# Redesigning a nanobody against a fungal tautomerase-like protein

How do you cover a surface that mixes greasy side chains, charges and exposed backbone? This site on a tautomerase cis-CaaD-like domain-containing protein from leotiomyceta has all three, and burying a polar group without giving it a partner costs energy. The structures and binding effects here are all computed and would need checking at the bench.

Target sequence: MPRGLIFHPPGTFEDVASKEALTKNITKIYTGIGLPAFYVAVNFIKLSNEDVWVGGERTIQNPFIRIVAEHVAVRIENDDLAYKRTADAFEKASKPHISDKGYDWEFHVDETERRLWHDSSSVWE

Starting nanobody: QVQLQESGGGLVQAGGSLRLSCAASGRTDSAIKIGWFRQAPGKEREFVATVSLSLFMMVYADFVKGRFTLSRDNAKNMVYLQMNSLKPEDTAVYYCGASLSKKDVERPENWDYWGQGTQVTVSS

Folding the sequences together gives this model.
């Protein structure tokens, strides 16, 4: 299941409406490839200003948002066009809620070895 | 308007490997997903894996656990399912399918075209 982790400072994504707007856009990336919406999880992880450092400095002049998409059952084809389309999809999903608000940001995808995913009840066989 | 032809099935020992192929022809430019289902006798058709042709993202069923890998050769309209670490419970007829819609990939009723199937038998 895809999981989006959104690391953000105070003053960004403080209300339910802003969280909902970004989450729906991210969810559309995956429903567009045929996943049910309930497969997509998004977590907002608020970090205090003292816990966010960029370039060795605390930046409070321009908020910085980090998006990590975690893929286990989803995998991007190993091809430059596939990577470009994924990056474009996340930029389009985030633009109205991040770059249009003047925030700096970065995005990457973590693809986990599917054999290494387990829950607390799983047993290797 | 999309024709699908599977090949590559057969008999293999547990722990072994097979590569299934699906050749697509016809109006293939209308398909937005190509993928694999399987059906064991007396059971319903079960989703295995698919590739979305819009984002080139691959989706795998949970039971696959990294044992199966999709790949494709777009120039030849071929989709492959590399199946490794095969288990007796993987024994089934494997079907290639194509879908023209964005609906839930795991439901067979959301797929519009099917191949004839290829038998995979895994002996213990």
């Amino acid at each position: 299941m895809p999981r989006g982790l959104i690391f953000h400072p105070p003053g960004t994504f403080e209300d339910v409406a802003s969280k909902e707007a970004l989450t729906k856009n991210i969810t559309k990336i995956y429903t567009g490839i045929g996943l049910p919406a309930f497969y997509v999880a998004v977590n907002f992880i608020k970090l205090s200003n003292e816990d966010v450092w960029v370039g060795g400095e605390r930046t409070i002049q321009n908020p910085f948002i980090r998006i990590v998409a975690e893929h286990v059952a989803v995998r991007i084809e190993n091809d430059d066009l596939a990577y470009k389309r994924t990056a474009d999809a996340f930029e389009k999903a985030s633009k109205p809620h991040i770059s249009d608000k003047g925030y700096d940001w970065e995005f990457h995808v973590d693809e986990t070895e599917r054999r290494l995913w387990h829950d607390s009840s799983s047993v290797w066989e | 308007q999309v024709q699908l032809q599977e090949s590559g099935g057969g008999l293999v020992q547990a722990g072994g490997s097979l590569r299934l192929s699906c050749a697509a022809s016809g109006r293939t430019d209308s398909a937005i997903k190509i993928g694999w289902f399987r059906q064991a006798p007396g059971k319903e058709r079960e989703f295995v894996a698919t590739v979305s042709l819009s984002l080139f993202m691959m989706v795998y069923a949970d039971f696959v656990k990294g044992r199966f890998t999709l790949s494709r050769d777009n120039a030849k309209n071929m989709v492959y399912l590399q199946m490794n670490s095969l288990k007796p419970e993987d024994t089934a007829v494997y079907y290639c399918g194509a879908s023209l819609s964005k609906k839930d990939v795991e439901r067979p009723e959301n797929w519009d075209y099917w191949g004839q199937g290829t038998q995979v038998t895994v002996s213990s």

Numbering runs sequentially along each chain, without an antibody scheme. The nanobody's CDR2 lies along the target strand around Arg75, while CDR3 meets the target loop from Gly34 to Pro36. Each variant is compared with the parent sequence, meaning the best design up to that point. Residues are the nanobody's unless assigned to the target.

## Ser52Asn

The predicted binding outcome for Ser52Asn is a wash. Serine and asparagine both rest against target Ile33 from CDR2, and the amide finds no hydrogen-bond partner on the target. Ser52 stays.

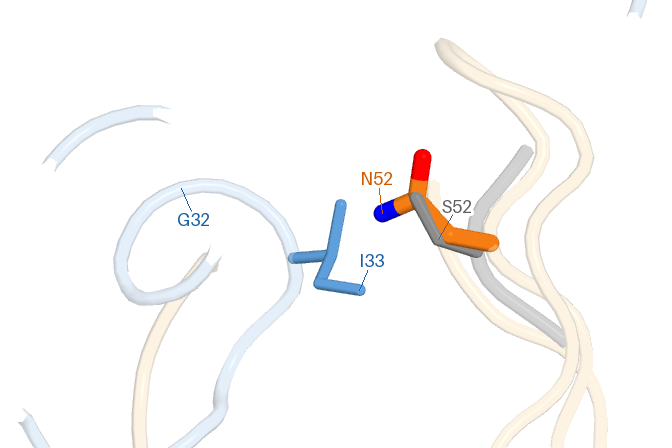
Ser52Asn beside target Gly32 and Ile33, with the old side chain gray, the new one orange and target residues blue. These views use one predicted model apiece and draw its polar contacts as dashes; only those that persist from model to model count as bonds in the text.

## Glu106Phe

The modelled grip of the Glu106Phe variant tightens. In CDR3, glutamate hydrogen-bonds to target Tyr39. Phenylalanine gives up that bond but lies against target Leu35, Pro36 and Tyr39, and covering this largely nonpolar patch is probably worth more. This becomes the parent sequence.

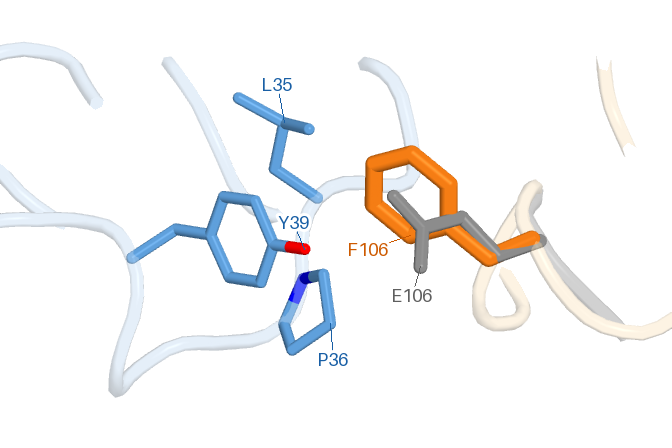
Glu106Phe with target Leu35, Pro36 and Tyr39.

## Phe56Gly/Lys102Asp/Asp104Asn/Val105Leu

The Phe56Gly/Lys102Asp/Asp104Asn/Val105Leu variant is expected to bind more tightly. Gly56 in CDR2 loses the ring's contacts with target Glu77, Leu81, Ala82 and Arg85 but keeps the backbone bond to Glu77. In CDR3, Asp102 and Asn104 still meet target Gly32 and Pro36 respectively, while Leu105 extends to target Leu35. No single change can take the credit, and all four carry forward.

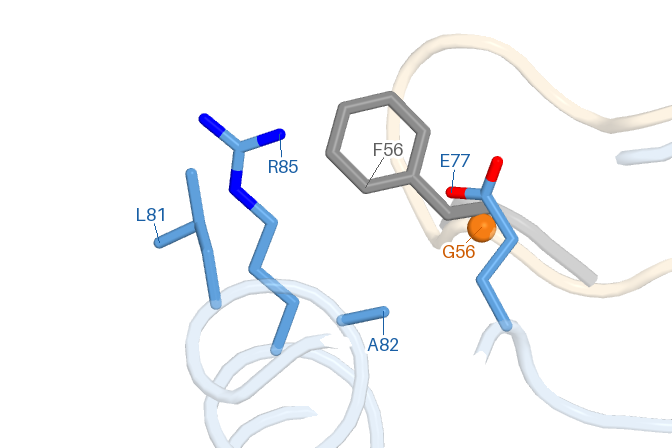
Phe56Gly with target Glu77, Leu81, Ala82 and Arg85.

## Leu105Pro

It seems from the prediction that Leu105Pro binds far less strongly than the parent sequence. Leucine makes a backbone hydrogen bond with target Gly34 and touches target Leu35, and proline loses both. Proline lacks an amide hydrogen and restricts the loop's shape, which plausibly explains the damage. Leu105 stays.

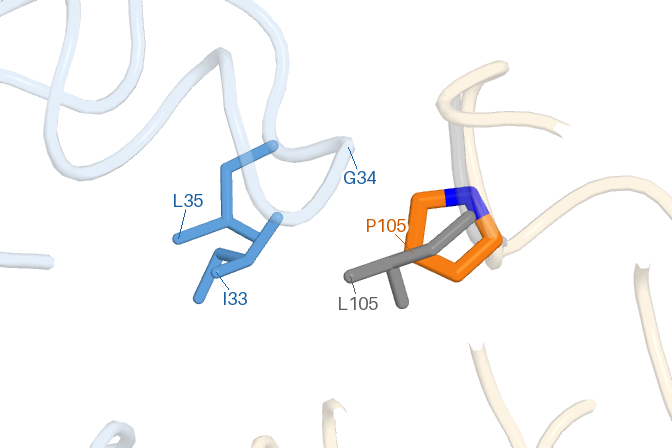
Leu105Pro with target Ile33, Gly34 and Leu35.

## Leu53Val

Leu53Val is computed to be binding-neutral. This CDR2 leucine only grazes target Arg85, and valine makes no lasting contact, so there seems to be little at stake. Leu53 is retained.

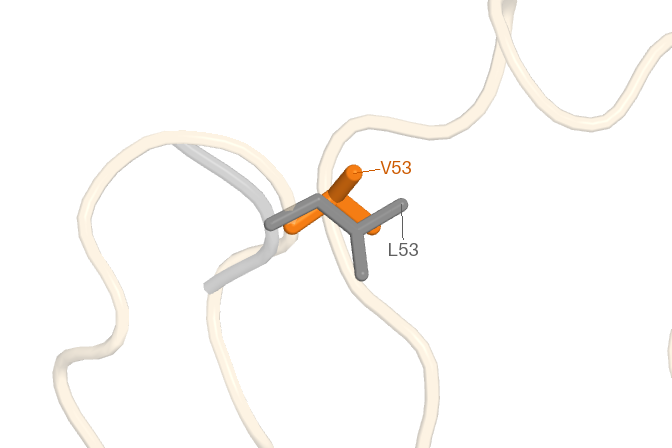
Leu53Val, with no target residue close enough to draw.

## Leu53Ile/Leu55Ile/Gly56Pro/Phe106Leu

Against the parent sequence, Leu53Ile/Leu55Ile/Gly56Pro/Phe106Leu likely loses on predicted binding. Ile53 remains peripheral, and Ile55 trades leucine's hold on target Arg85 for glancing contacts. Pro56 keeps the backbone bond to target Glu77 and adds contacts, but Leu106 retains only target Tyr39. Poorer coverage at 55 and 106 may be responsible, and the set is dropped.

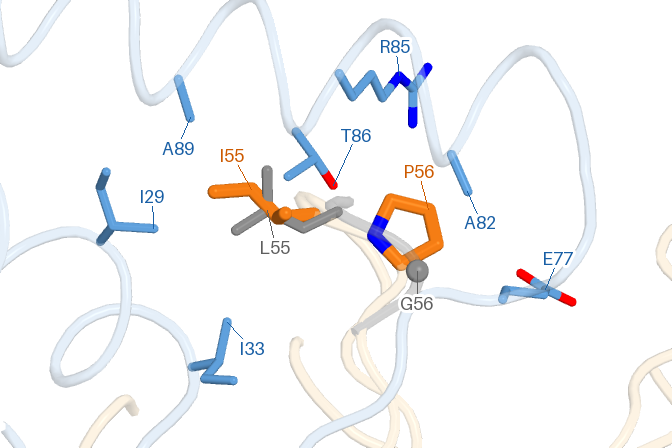
Gly56Pro and Leu55Ile amid target residues including Ile33, Glu77, Ala82 and Arg85.

## Leu105Met

For Leu105Met, the computed binding outcome is a wash. Methionine preserves the backbone bond to target Gly34 and the contact with target Leu35. It also reaches target Ile33, while Val59 slips off target Leu35. Another flexible nonpolar residue apparently serves just as well, and leucine remains.

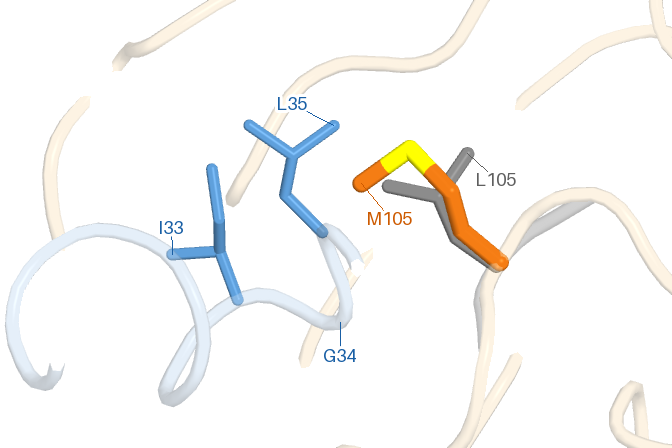
Leu105Met with target Ile33, Gly34 and Leu35.

## Ile32His/Met58Ile/Leu105Pro

The predicted grip of Ile32His/Met58Ile/Leu105Pro loosens sharply. In CDR1, His32 replaces a faint contact with a hydrogen bond to the backbone of target Gly32, and touches target Ile33. Ile58 keeps methionine's backbone pairing with target Arg75. Pro105 again loses the bond to target Gly34 and, given its effect alone, is the main suspect. The parent sequence stands.

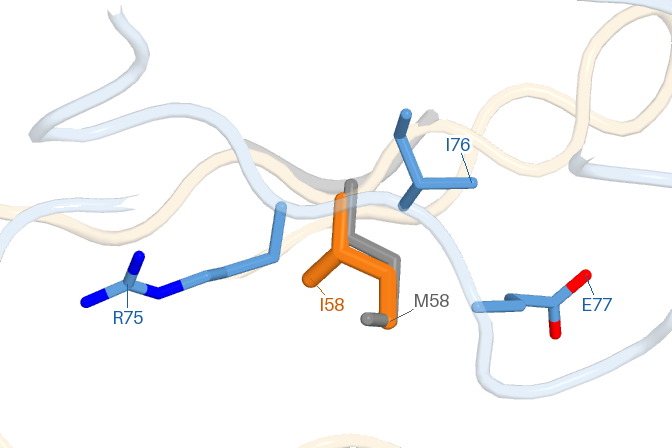
Met58Ile with target Arg75, Ile76 and Glu77.

## Ile32His/Met58Ile/Trp111Tyr

By the model, Ile32His/Met58Ile/Trp111Tyr should bind more tightly than the parent sequence. His32 makes the same new contacts with target Gly32 and Ile33, now with Leu105 intact. Ile58 keeps the backbone bond to target Arg75 but loses methionine's side-chain contact with it. Neither residue at 111 in CDR3 holds the target. The histidine bond is an attractive explanation, though it is not isolated. All three changes carry forward.

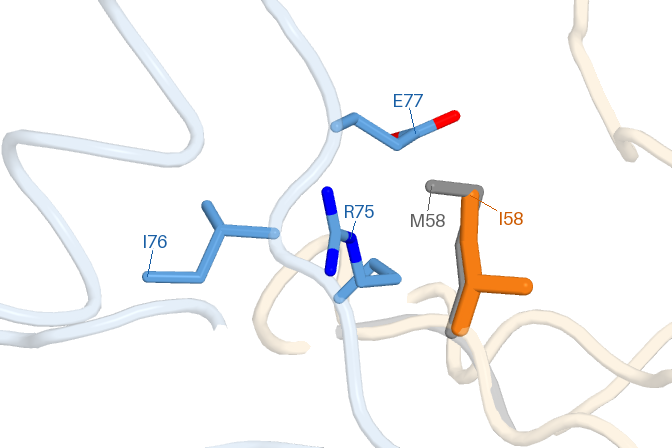
Met58Ile alongside target Arg75, Ile76 and Glu77.

## Ser52Glu/Gly56Ser/Phe106Trp

Ser52Glu/Gly56Ser/Phe106Trp appears in the model to bind less strongly. Glu52 still meets target Ile33, Ser56 adds a hydrogen bond to target Glu77, and Trp106 covers the same residues as phenylalanine. Asn104 loses target Pro36. A charge beside isoleucine could be costly, but the contacts give no clear explanation. None is kept.

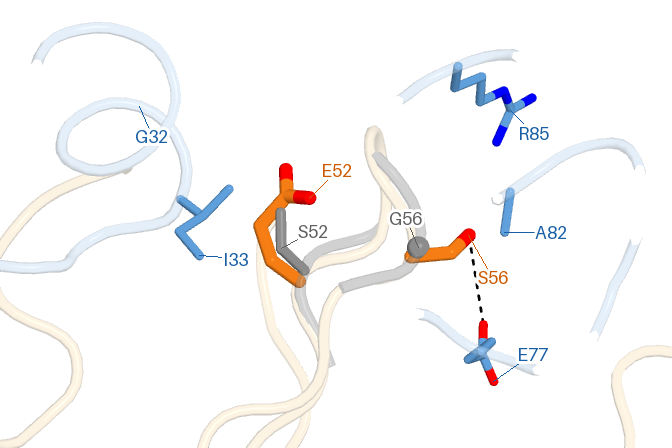
Gly56Ser and Ser52Glu with target Gly32, Ile33, Glu77, Ala82 and Arg85.

## Leu55Asp/Ile58Leu/Asp102Ser

Leu55Asp/Ile58Leu/Asp102Ser is a large predicted loss for binding. Leu55 sits against target Ile33 and Arg85, whereas aspartate only brushes target Ile33 and Ala82. Leu58 preserves the strand pairing, and position 102 stays marginal. Replacing a nonpolar contact with a short, charged side chain is the likeliest cause. The variant is discarded.

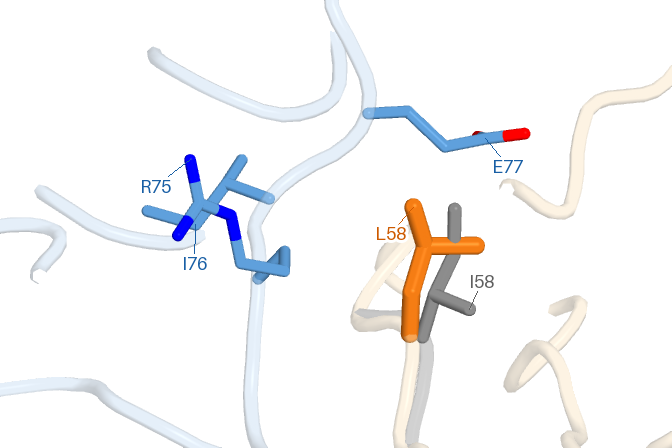
Ile58Leu with target Arg75, Ile76 and Glu77.

## Leu105Ile

Leu105Ile likely ties with the parent sequence in computed binding. Isoleucine loses target Leu35 but keeps the backbone bond to target Gly34. Taken with methionine and proline, this suggests that the backbone matters more here than the exact side-chain shape. Leucine stays.

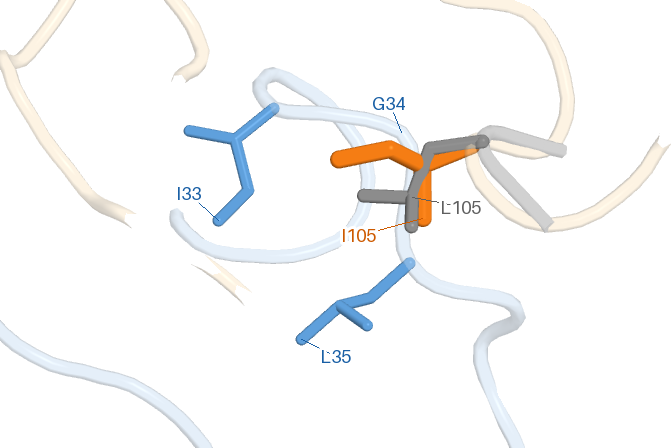
Leu105Ile with target Ile33, Gly34 and Leu35.

## Val51Lys/Ile58Glu/Val59Phe/Leu105Trp

The predicted outcome for Val51Lys/Ile58Glu/Val59Phe/Leu105Trp is a heavy loss of binding. Lys51 and Glu58 form salt bridges with target Glu77 and Arg75 respectively, and both new rings broaden their contacts around target Leu35. However, His32 loses target Gly32 and Ile33, and Tyr60 loses target Arg75. The bulk may displace the nanobody, and the salt bridges may not repay the cost of shedding water. The set is dropped.

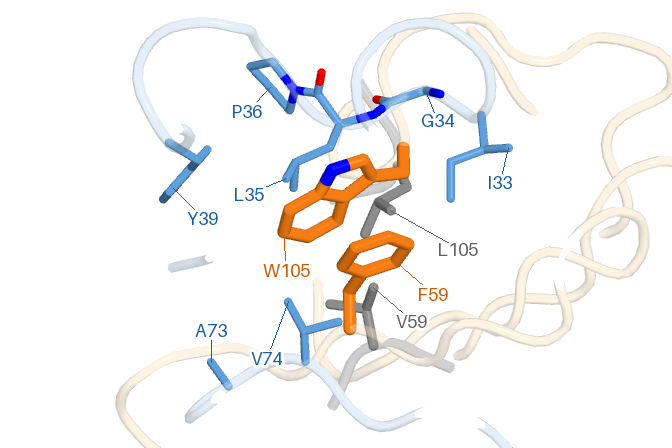
Leu105Trp and Val59Phe with target residues including Ile33, Gly34, Leu35, Pro36 and Val74.

## Ser54Val

With Ser54Val, the modelled grip neither tightens nor loosens. Serine's backbone hydrogen bond to target Arg85 gives way to light contact with target Gly32 and Arg85, so this CDR2 bond looks dispensable. Ser54 remains.

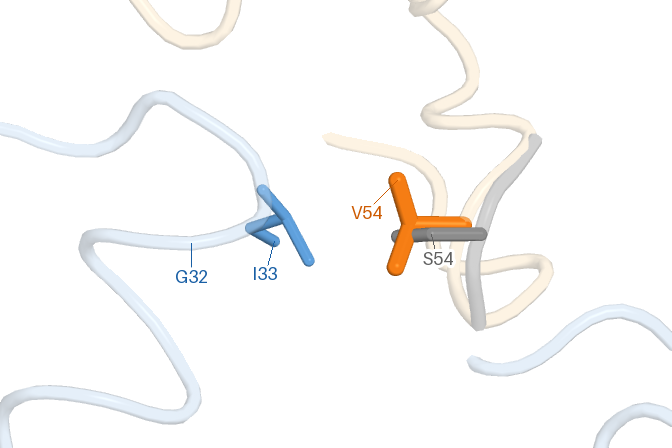
Ser54Val near target Gly32 and Ile33.

## Val51Phe/Met57Ile/Asp102Thr/Phe106His

Val51Phe/Met57Ile/Asp102Thr/Phe106His is expected to bind far less tightly. Phe51 still meets target Glu77, and Thr102 settles against target Gly32. Met57 in CDR2 spans target Tyr30, Ile33, Val74 and Thr86, but the shorter, branched isoleucine reaches only Ile33. His106 gives up target Leu35 and Pro36. Uncovering both nonpolar patches probably explains the result, and nothing carries forward.

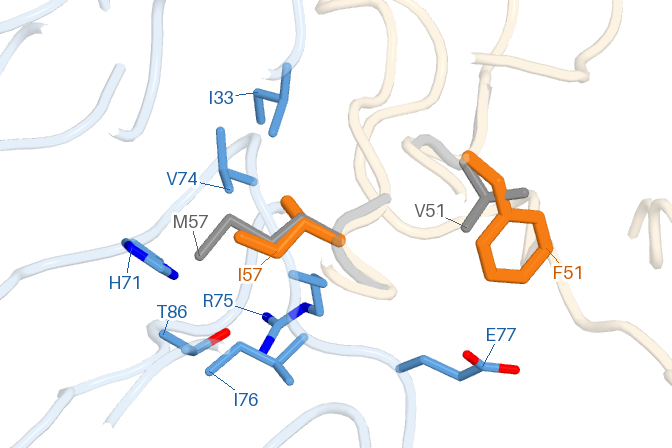
Met57Ile and Val51Phe with target residues including Ile33, Val74, Glu77 and Thr86.

## Ser54Gly

It seems that Ser54Gly binds about as strongly as the parent sequence in the model. The bond to target Arg85 uses the nanobody's backbone and survives removal of the side chain. Serine is kept.

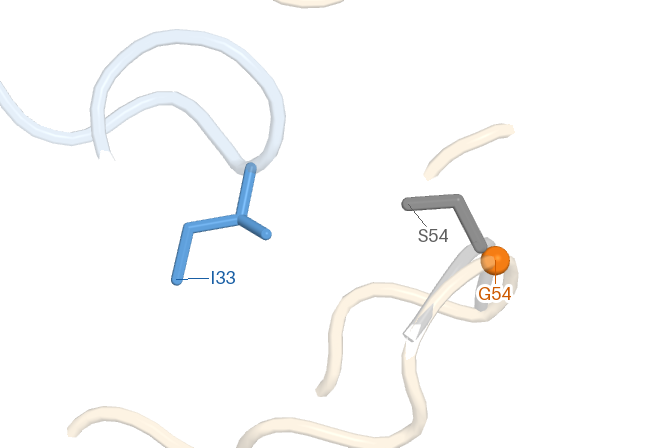
Ser54Gly near target Ile33.

## Leu55Ile/Gly56Leu/Phe106Leu

Leu55Ile/Gly56Leu/Phe106Leu is a large loss for computed binding. Ile55 keeps leucine's partners, and Leu56 adds contacts with target Glu77, Leu81 and Ala82. Leu106 misses target Leu35, while His32 comes away from the target and Tyr60 loses target Arg75. Filling position 56 may shift the nanobody, though the smaller residue at 106 could also be responsible. The parent sequence stands.

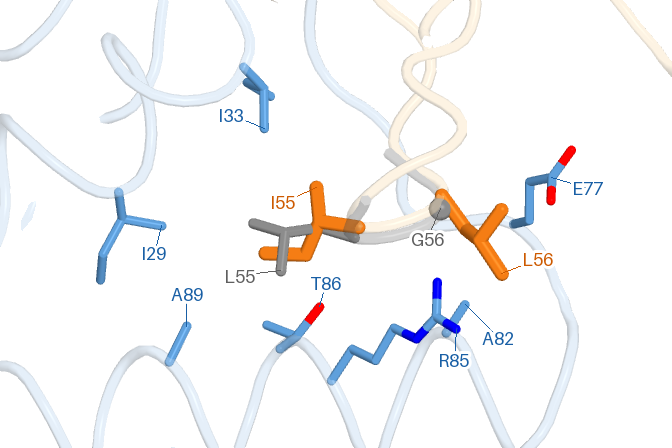
Gly56Leu and Leu55Ile amid target residues including Ile33, Glu77, Ala82 and Arg85.

## Leu53Arg/Leu55Arg/Ile58Tyr/Asp102Arg

Against the parent sequence, Leu53Arg/Leu55Arg/Ile58Tyr/Asp102Arg likely loses heavily on predicted binding. Tyr58 and Arg102 gain hydrogen bonds to target Glu77 and Gly32 respectively. Arg53 still only skims target Arg85, Arg55 loses contact with it, and Met57 loses target Tyr30. Repulsion between the new arginines and target Arg85 is plausible but not isolated. These changes are dropped.

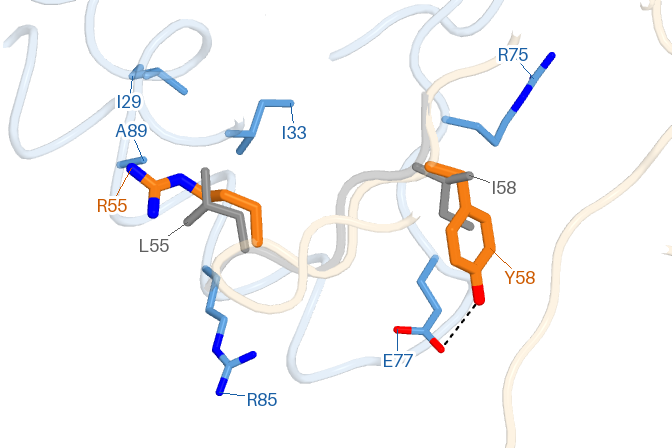
Ile58Tyr and Leu55Arg with target residues including Ile33, Arg75, Glu77 and Arg85.

## What this target wants from a binder

The best design overall carries Ile32His/Phe56Gly/Met58Ile/Lys102Asp/Asp104Asn/Val105Leu/Glu106Phe/Trp111Tyr. It is predicted to bind far better than the starting nanobody, with a confidently modelled interface.

Final nanobody: QVQLQESGGGLVQAGGSLRLSCAASGRTDSAHKIGWFRQAPGKEREFVATVSLSLGMIVYADFVKGRFTLSRDNAKNMVYLQMNSLKPEDTAVYYCGASLSDKNLFRPENYDYWGQGTQVTVSS

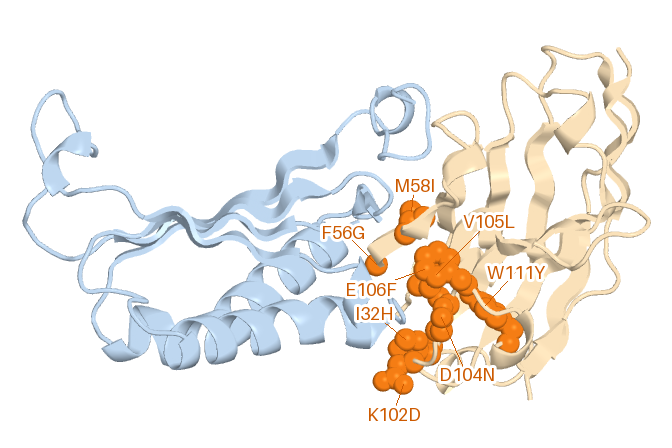
The final complex, with the target pale blue, the nanobody pale orange and side chains that differ from the start as orange spheres.

The predictions favor preserving backbone pairing, with nanobody positions 56, 58 and 60 against target Glu77, Arg75 and Ala73, and position 105 against target Gly34. Leucine, methionine and isoleucine all serve at 105, while proline should be avoided.

They also favor nonpolar coverage. Phe106 over target Leu35, Pro36 and Tyr39 is the one improvement traced to a single change. Met57 reaching toward target Tyr30 and Val74, Leu55 against target Ile33 and Arg85, a compact Gly56, and His32 bonded to target Gly32 all look worth keeping, though that evidence comes from combined changes.

Positions 52, 53 and 54 tolerate the modest swaps tried singly. The predictions disfavor the combinations that put charge at 52 or 55, enlarge 56 or replace Phe106, and extra salt bridges or hydrogen bonds do not make up for disturbing the existing fit.